# Substitutions in an antibody Fv against a WYL domain-containing protein

The starting design is an antibody Fv modelled against a WYL domain-containing protein from Flavobacteriaceae. Nothing here was measured: the structures and the effects on binding are all computed predictions.

Target sequence: MHRNLFIRSINEKLIIKLTFNSIEKGILTRNCIPFDFGPSRRFRDKSQRYHFLVLDGASGRHNLSILPIQIVKIELTEKHFSPSDFIKWKPNWFIKRNWGVYS

Starting design: VH: EVQLLESGGGLVQPGGSLRLSCAASGFTFSSYDMSWVRQAPGKGLEWVSSISAYDGYTYYADSVKGRFTISRDNSKNTLYLQMNSLRAEDTAVYYCARETLSPADSKTTDAVWGQGTTVTVSS VL: QAVLTQPASLSASPGASASLTCTLRSGINVGIYSIYWYQQKPGSPPQYLLRYRSDSVKQQGSGVPSRFSGSKDASANAGILLISGLQSEDEADYYCMIYHSLRQVFGGGTKLTVL

Residues are numbered sequentially along each chain, not by an antibody numbering scheme.

The Fv sits over the target loop running from E78 to S82. Heavy-chain D33 and E99 form salt bridges with target K79, while light-chain S101 and L102 make backbone hydrogen bonds with target H80. To one side, the light chain reaches the target helix bearing R8 and E12. To the other, heavy-chain CDR-H2 meets target L55, D56 and R61.

## Heavy-chain S52Y

Heavy-chain S52, in CDR-H2, only grazes target N31 and D56. How would you describe the impact of S52Y on binding?

Prediction: Negative, most likely. The model gives this design no reliable pose, so its contacts are unknown. A plausible reason is that a tyrosine ring needs more room than the serine site offers. The starting design remains the running best.

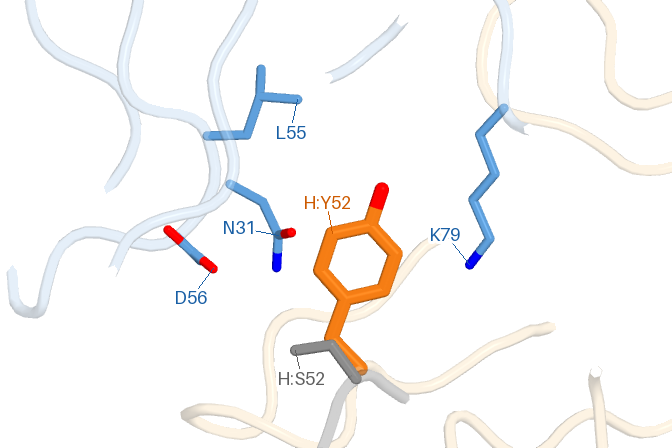
Heavy-chain S52Y, with the old side chain in gray, the new one in orange, and target N31, L55, D56 and K79 in blue. Only one of the repeated predictions is pictured each time, with dashes for its possible hydrogen bonds; the description keeps to bonds found in a majority of the models.

## Light-chain I32R

Light-chain I32, in CDR-L1, rests against target E12 and H80, and its backbone hydrogen-bonds to H80. Is I32R worth making?

Prediction: Probably not; binding is predicted to fall sharply, and I32 stays. No dependable pose emerges. Arginine could in principle pair with target E12, but the compact, branched hydrocarbon of isoleucine appears to matter more than that opportunity.

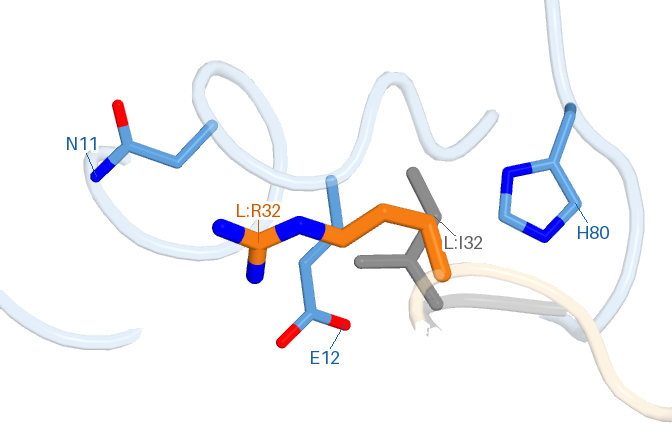
Light-chain I32R laid onto the earlier design's pose, with target N11, E12 and H80.

## Heavy-chain Y57R

Heavy-chain Y57, in CDR-H2, lies against target L55 and D56 and hydrogen-bonds to target R61. What is the expected outcome of Y57R relative to the running best?

Prediction: Binding is likely much impaired, so Y57 is retained. The Fv can no longer be placed with confidence. Arginine presumably gives up the ring's packing surface while bringing a positive charge close to target R61.

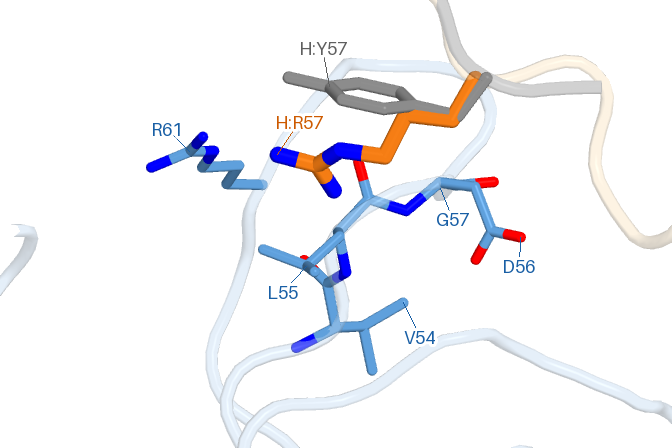
Heavy-chain Y57R superimposed on the earlier design's pose, with target L55, D56, G57 and R61.

## Light-chain I32K

Light-chain I32 contacts target E12 and H80, with a backbone hydrogen bond to the latter. What impact would I32K have on binding?

Prediction: Strongly negative, most likely, and the substitution is dropped. The pose is uncertain. Lysine fares like arginine, which suggests that the difficulty lies in what they share: a long, flexible side chain ending in a positive charge.

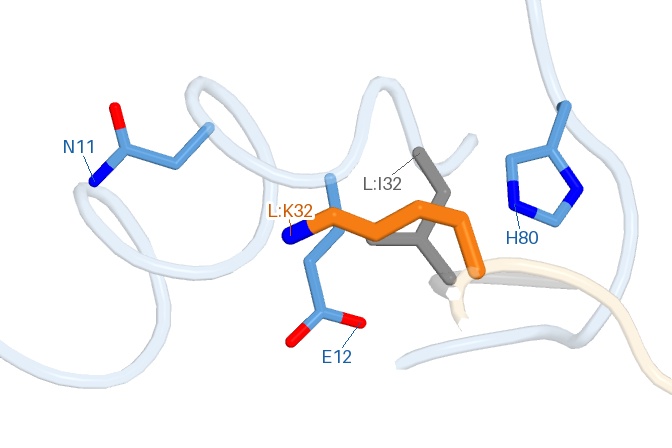
Light-chain I32K beside target N11, E12 and H80.

## Light-chain Y33F

Light-chain Y33, in CDR-L1, leans on target H80. Is it worth removing its hydroxyl with Y33F?

Prediction: Probably not; a large loss of binding is predicted, and Y33 stays. There is no trustworthy pose to inspect. The original contacts do not explain this result, since phenylalanine keeps the ring and the hydroxyl has no evident partner on the target.

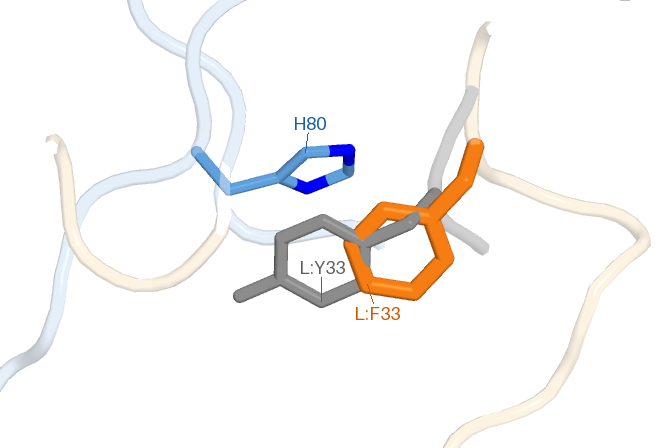
Light-chain Y33F next to target H80.

## Heavy-chain S102P

Heavy-chain S102, in CDR-H3, just brushes target L76. How is S102P expected to compare with the running best?

Prediction: Binding is likely improved, and this design becomes the running best. The proline makes no lasting contact with the target. Elsewhere, heavy-chain Y57 gains packing against target N31 but loses its hydrogen bond to target R61, and light-chain L102 now meets target D85. Because proline restricts the backbone, it may help by holding CDR-H3 in a suitable shape.

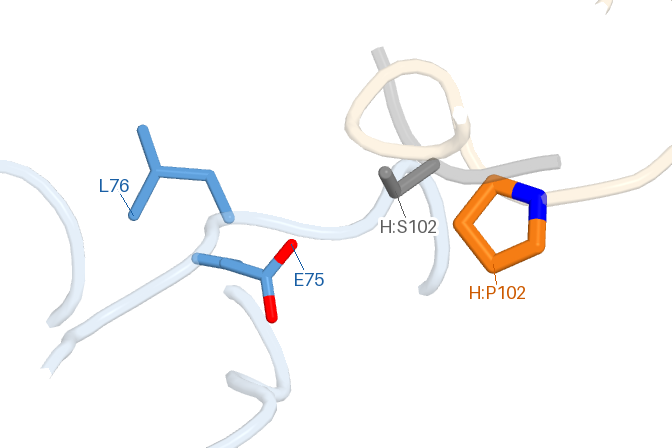
Heavy-chain S102P near target E75 and L76.

## Light-chain I32R with heavy-chain S102P in place

In the running best, light-chain I32 still nestles against target E12 and H80. How would you describe the impact of I32R on this background?

Prediction: Very negative for binding, most likely, so I32 is kept. The model finds no convincing placement. The proline in the heavy chain apparently cannot compensate for disturbed packing in the light chain.

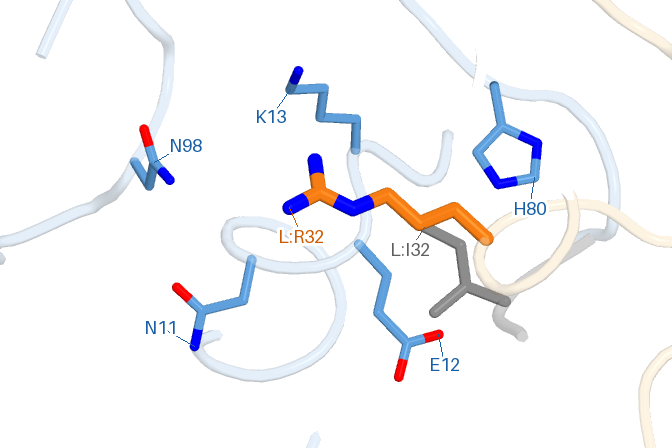
Light-chain I32R among target N11, E12, K13, H80 and N98.

## Heavy-chain T108G

Heavy-chain T108, in CDR-H3, has no persistent contact with the target. Is T108G worthwhile?

Prediction: Not for binding; little or no change is expected. Glycine does not engage the target either, and the loop seems to tolerate losing this side chain. The running best keeps T108.

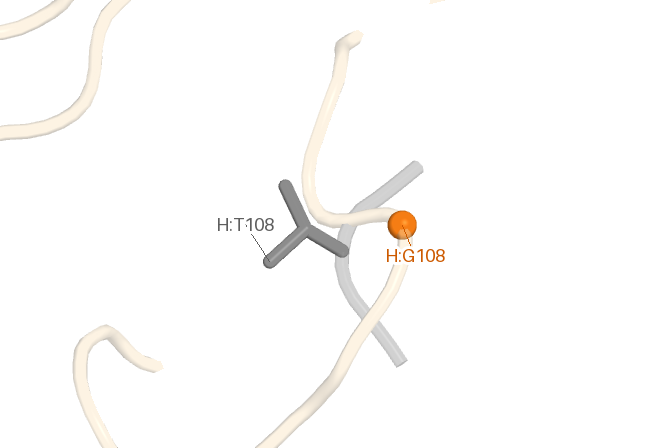
Heavy-chain T108G, with no target residue close enough to be drawn.

## Light-chain S34H

Light-chain S34, in CDR-L1, hydrogen-bonds to target E78. What binding outcome would you expect from S34H relative to the running best?

Prediction: Likely improved, and S34H is carried forward with heavy-chain S102P. Histidine packs against target E78 in place of the serine's hydrogen bond, and the light-chain framework residue R51 now presses on E78 too. The benefit may come from enclosing the glutamate more fully than a small serine allows.

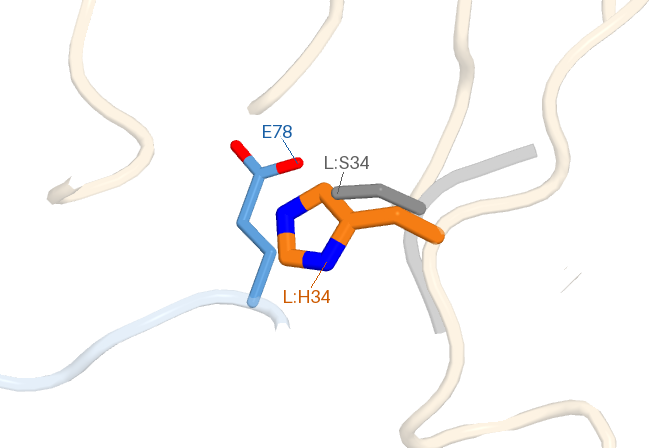
Light-chain S34H beside target E78.

## Light-chain H34Y

Light-chain H34 now sets its ring against target E78. What impact would H34Y have on binding?

Prediction: Negligible, most likely. Tyrosine lies against the same glutamate, which suggests that a ring's packing surface matters more here than any chemistry peculiar to histidine. H34 stays in the running best.

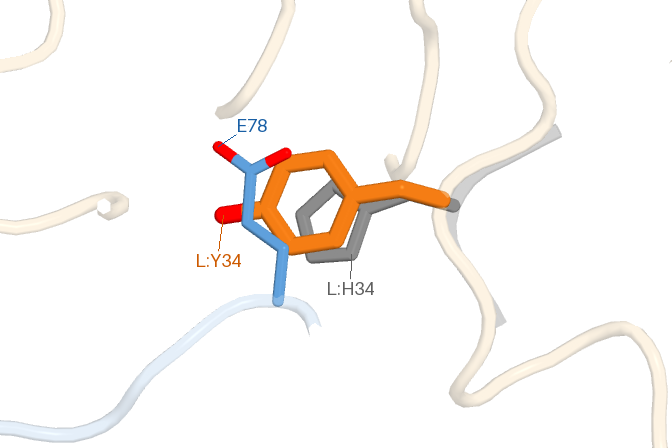
Light-chain H34Y beside target E78.

## Light-chain R53I

Light-chain R53, in CDR-L2, forms a salt bridge with target E12 but also sits near the like charge of target R8. Is R53I a trade worth making?

Prediction: Probably not; binding is predicted to drop steeply, and R53 is retained. The design has no well-defined pose. Isoleucine removes any repulsion from target R8, but the salt bridge it forfeits is presumably worth much more.

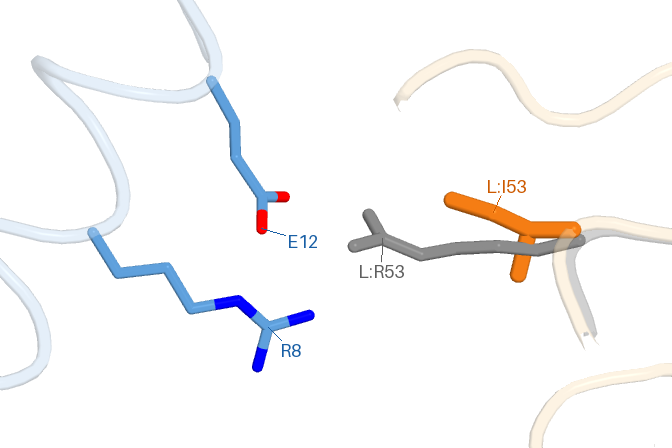
Light-chain R53I laid onto the earlier design's pose, with target R8 and E12.

## Light-chain I32R with heavy-chain S102P + light-chain S34H in place

With histidine now two positions along, light-chain I32 touches target E12 and H80 and hydrogen-bonds to H80 through its backbone. How should I32R compare with the running best?

Prediction: Binding is likely severely impaired, and I32 stays. Once more the pose is unresolved. The same result on different backgrounds points to a local requirement, probably for snug nonpolar packing between the target's helix and loop.

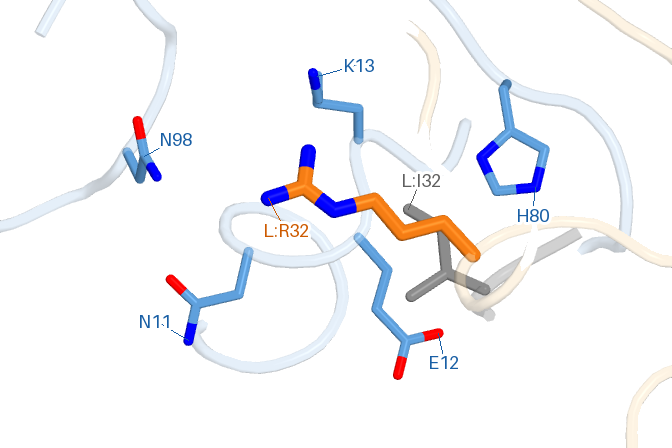
Light-chain I32R overlaid on the earlier design's pose, with target N11, E12, K13, H80 and N98.

## Heavy-chain Y54I

Heavy-chain Y54, in CDR-H2, makes no consistent contact with the target. How would you describe the impact of Y54I on binding?

Prediction: Strongly positive, most likely, making this design the running best. Isoleucine settles against the target strand residues K17 and T29. Its neighbours engage as well: heavy-chain S52 hydrogen-bonds to target N31, while heavy-chain D55 bonds to the backbone of N31 and rests against target D56. The smaller, branched side chain may fit the nonpolar parts of lysine and threonine, letting the whole loop sit closer.

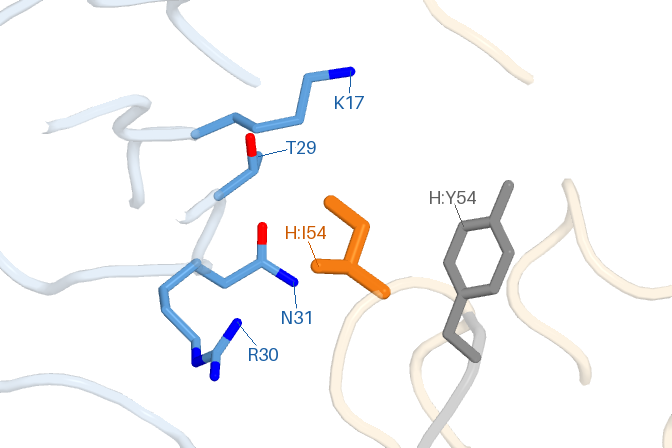
Heavy-chain Y54I, with the old binder laid onto the new pose, near target K17, T29, R30 and N31.

## Light-chain Y99P

Light-chain Y99, in CDR-L3, lies against target K79. Is Y99P worth adopting?

Prediction: Probably not; predicted binding falls a long way, so Y99 remains. No reliable pose is found. Proline removes the aromatic surface beside the lysine and may also distort the loop that presents light-chain S101 and L102 to target H80.

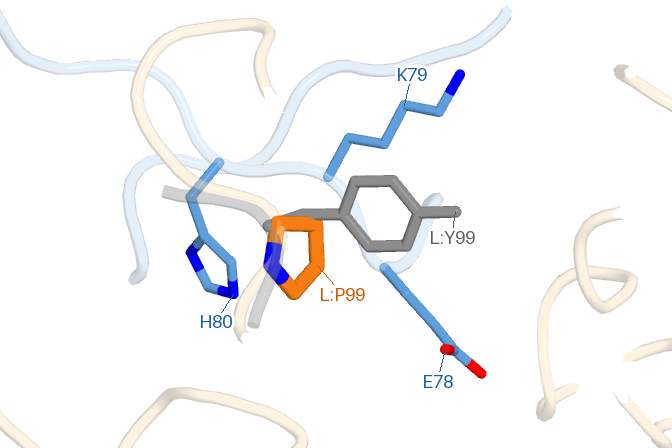
Light-chain Y99P with target E78, K79 and H80.

## Heavy-chain Y54I + heavy-chain S102P + light-chain S34H

The best design overall carries these three substitutions and is predicted to bind far better than the start, with a confidently modelled interface.

Final design: VH: EVQLLESGGGLVQPGGSLRLSCAASGFTFSSYDMSWVRQAPGKGLEWVSSISAIDGYTYYADSVKGRFTISRDNSKNTLYLQMNSLRAEDTAVYYCARETLPPADSKTTDAVWGQGTTVTVSS VL: QAVLTQPASLSASPGASASLTCTLRSGINVGIYHIYWYQQKPGSPPQYLLRYRSDSVKQQGSGVPSRFSGSKDASANAGILLISGLQSEDEADYYCMIYHSLRQVFGGGTKLTVL

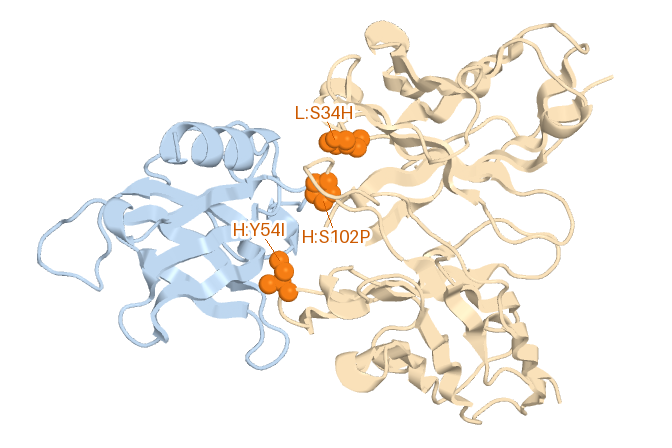
The whole final complex, with the target in pale blue, the binder in pale orange, and the side chains that differ from the start as orange spheres.

## What this target wants from a binder

The predictions favor a binder that surrounds the target loop from E78 to S82. Target K79 takes the acidic heavy-chain D33 and E99 and the ring of light-chain Y99. Target E78 suits a ring at light-chain position 34, histidine or tyrosine, supported in the final model by a hydrogen bond from light-chain Y36 and a salt bridge from light-chain R51. Target H80 takes packing from light-chain I32 and Y33 and backbone bonds from light-chain S101 and L102. Of these positions, only light-chain 32, 33, 34 and 99 were varied, so the other roles rest on modelled contacts alone.

On the flanks, the predictions favor positively charged light-chain R53 opposite target E12, aromatic heavy-chain Y57 by target L55 and R61, and branched, nonpolar heavy-chain I54 against target K17 and T29. They also favor a small polar residue at heavy-chain 52 and proline at heavy-chain 102, while heavy-chain 108 accepts threonine or glycine.

They argue against arginine or lysine at light-chain 32, arginine at heavy-chain 57 and tyrosine at heavy-chain 52. In the light chain, they also disfavor proline at 99, giving up the salt bridge of R53, and even removing the hydroxyl of Y33.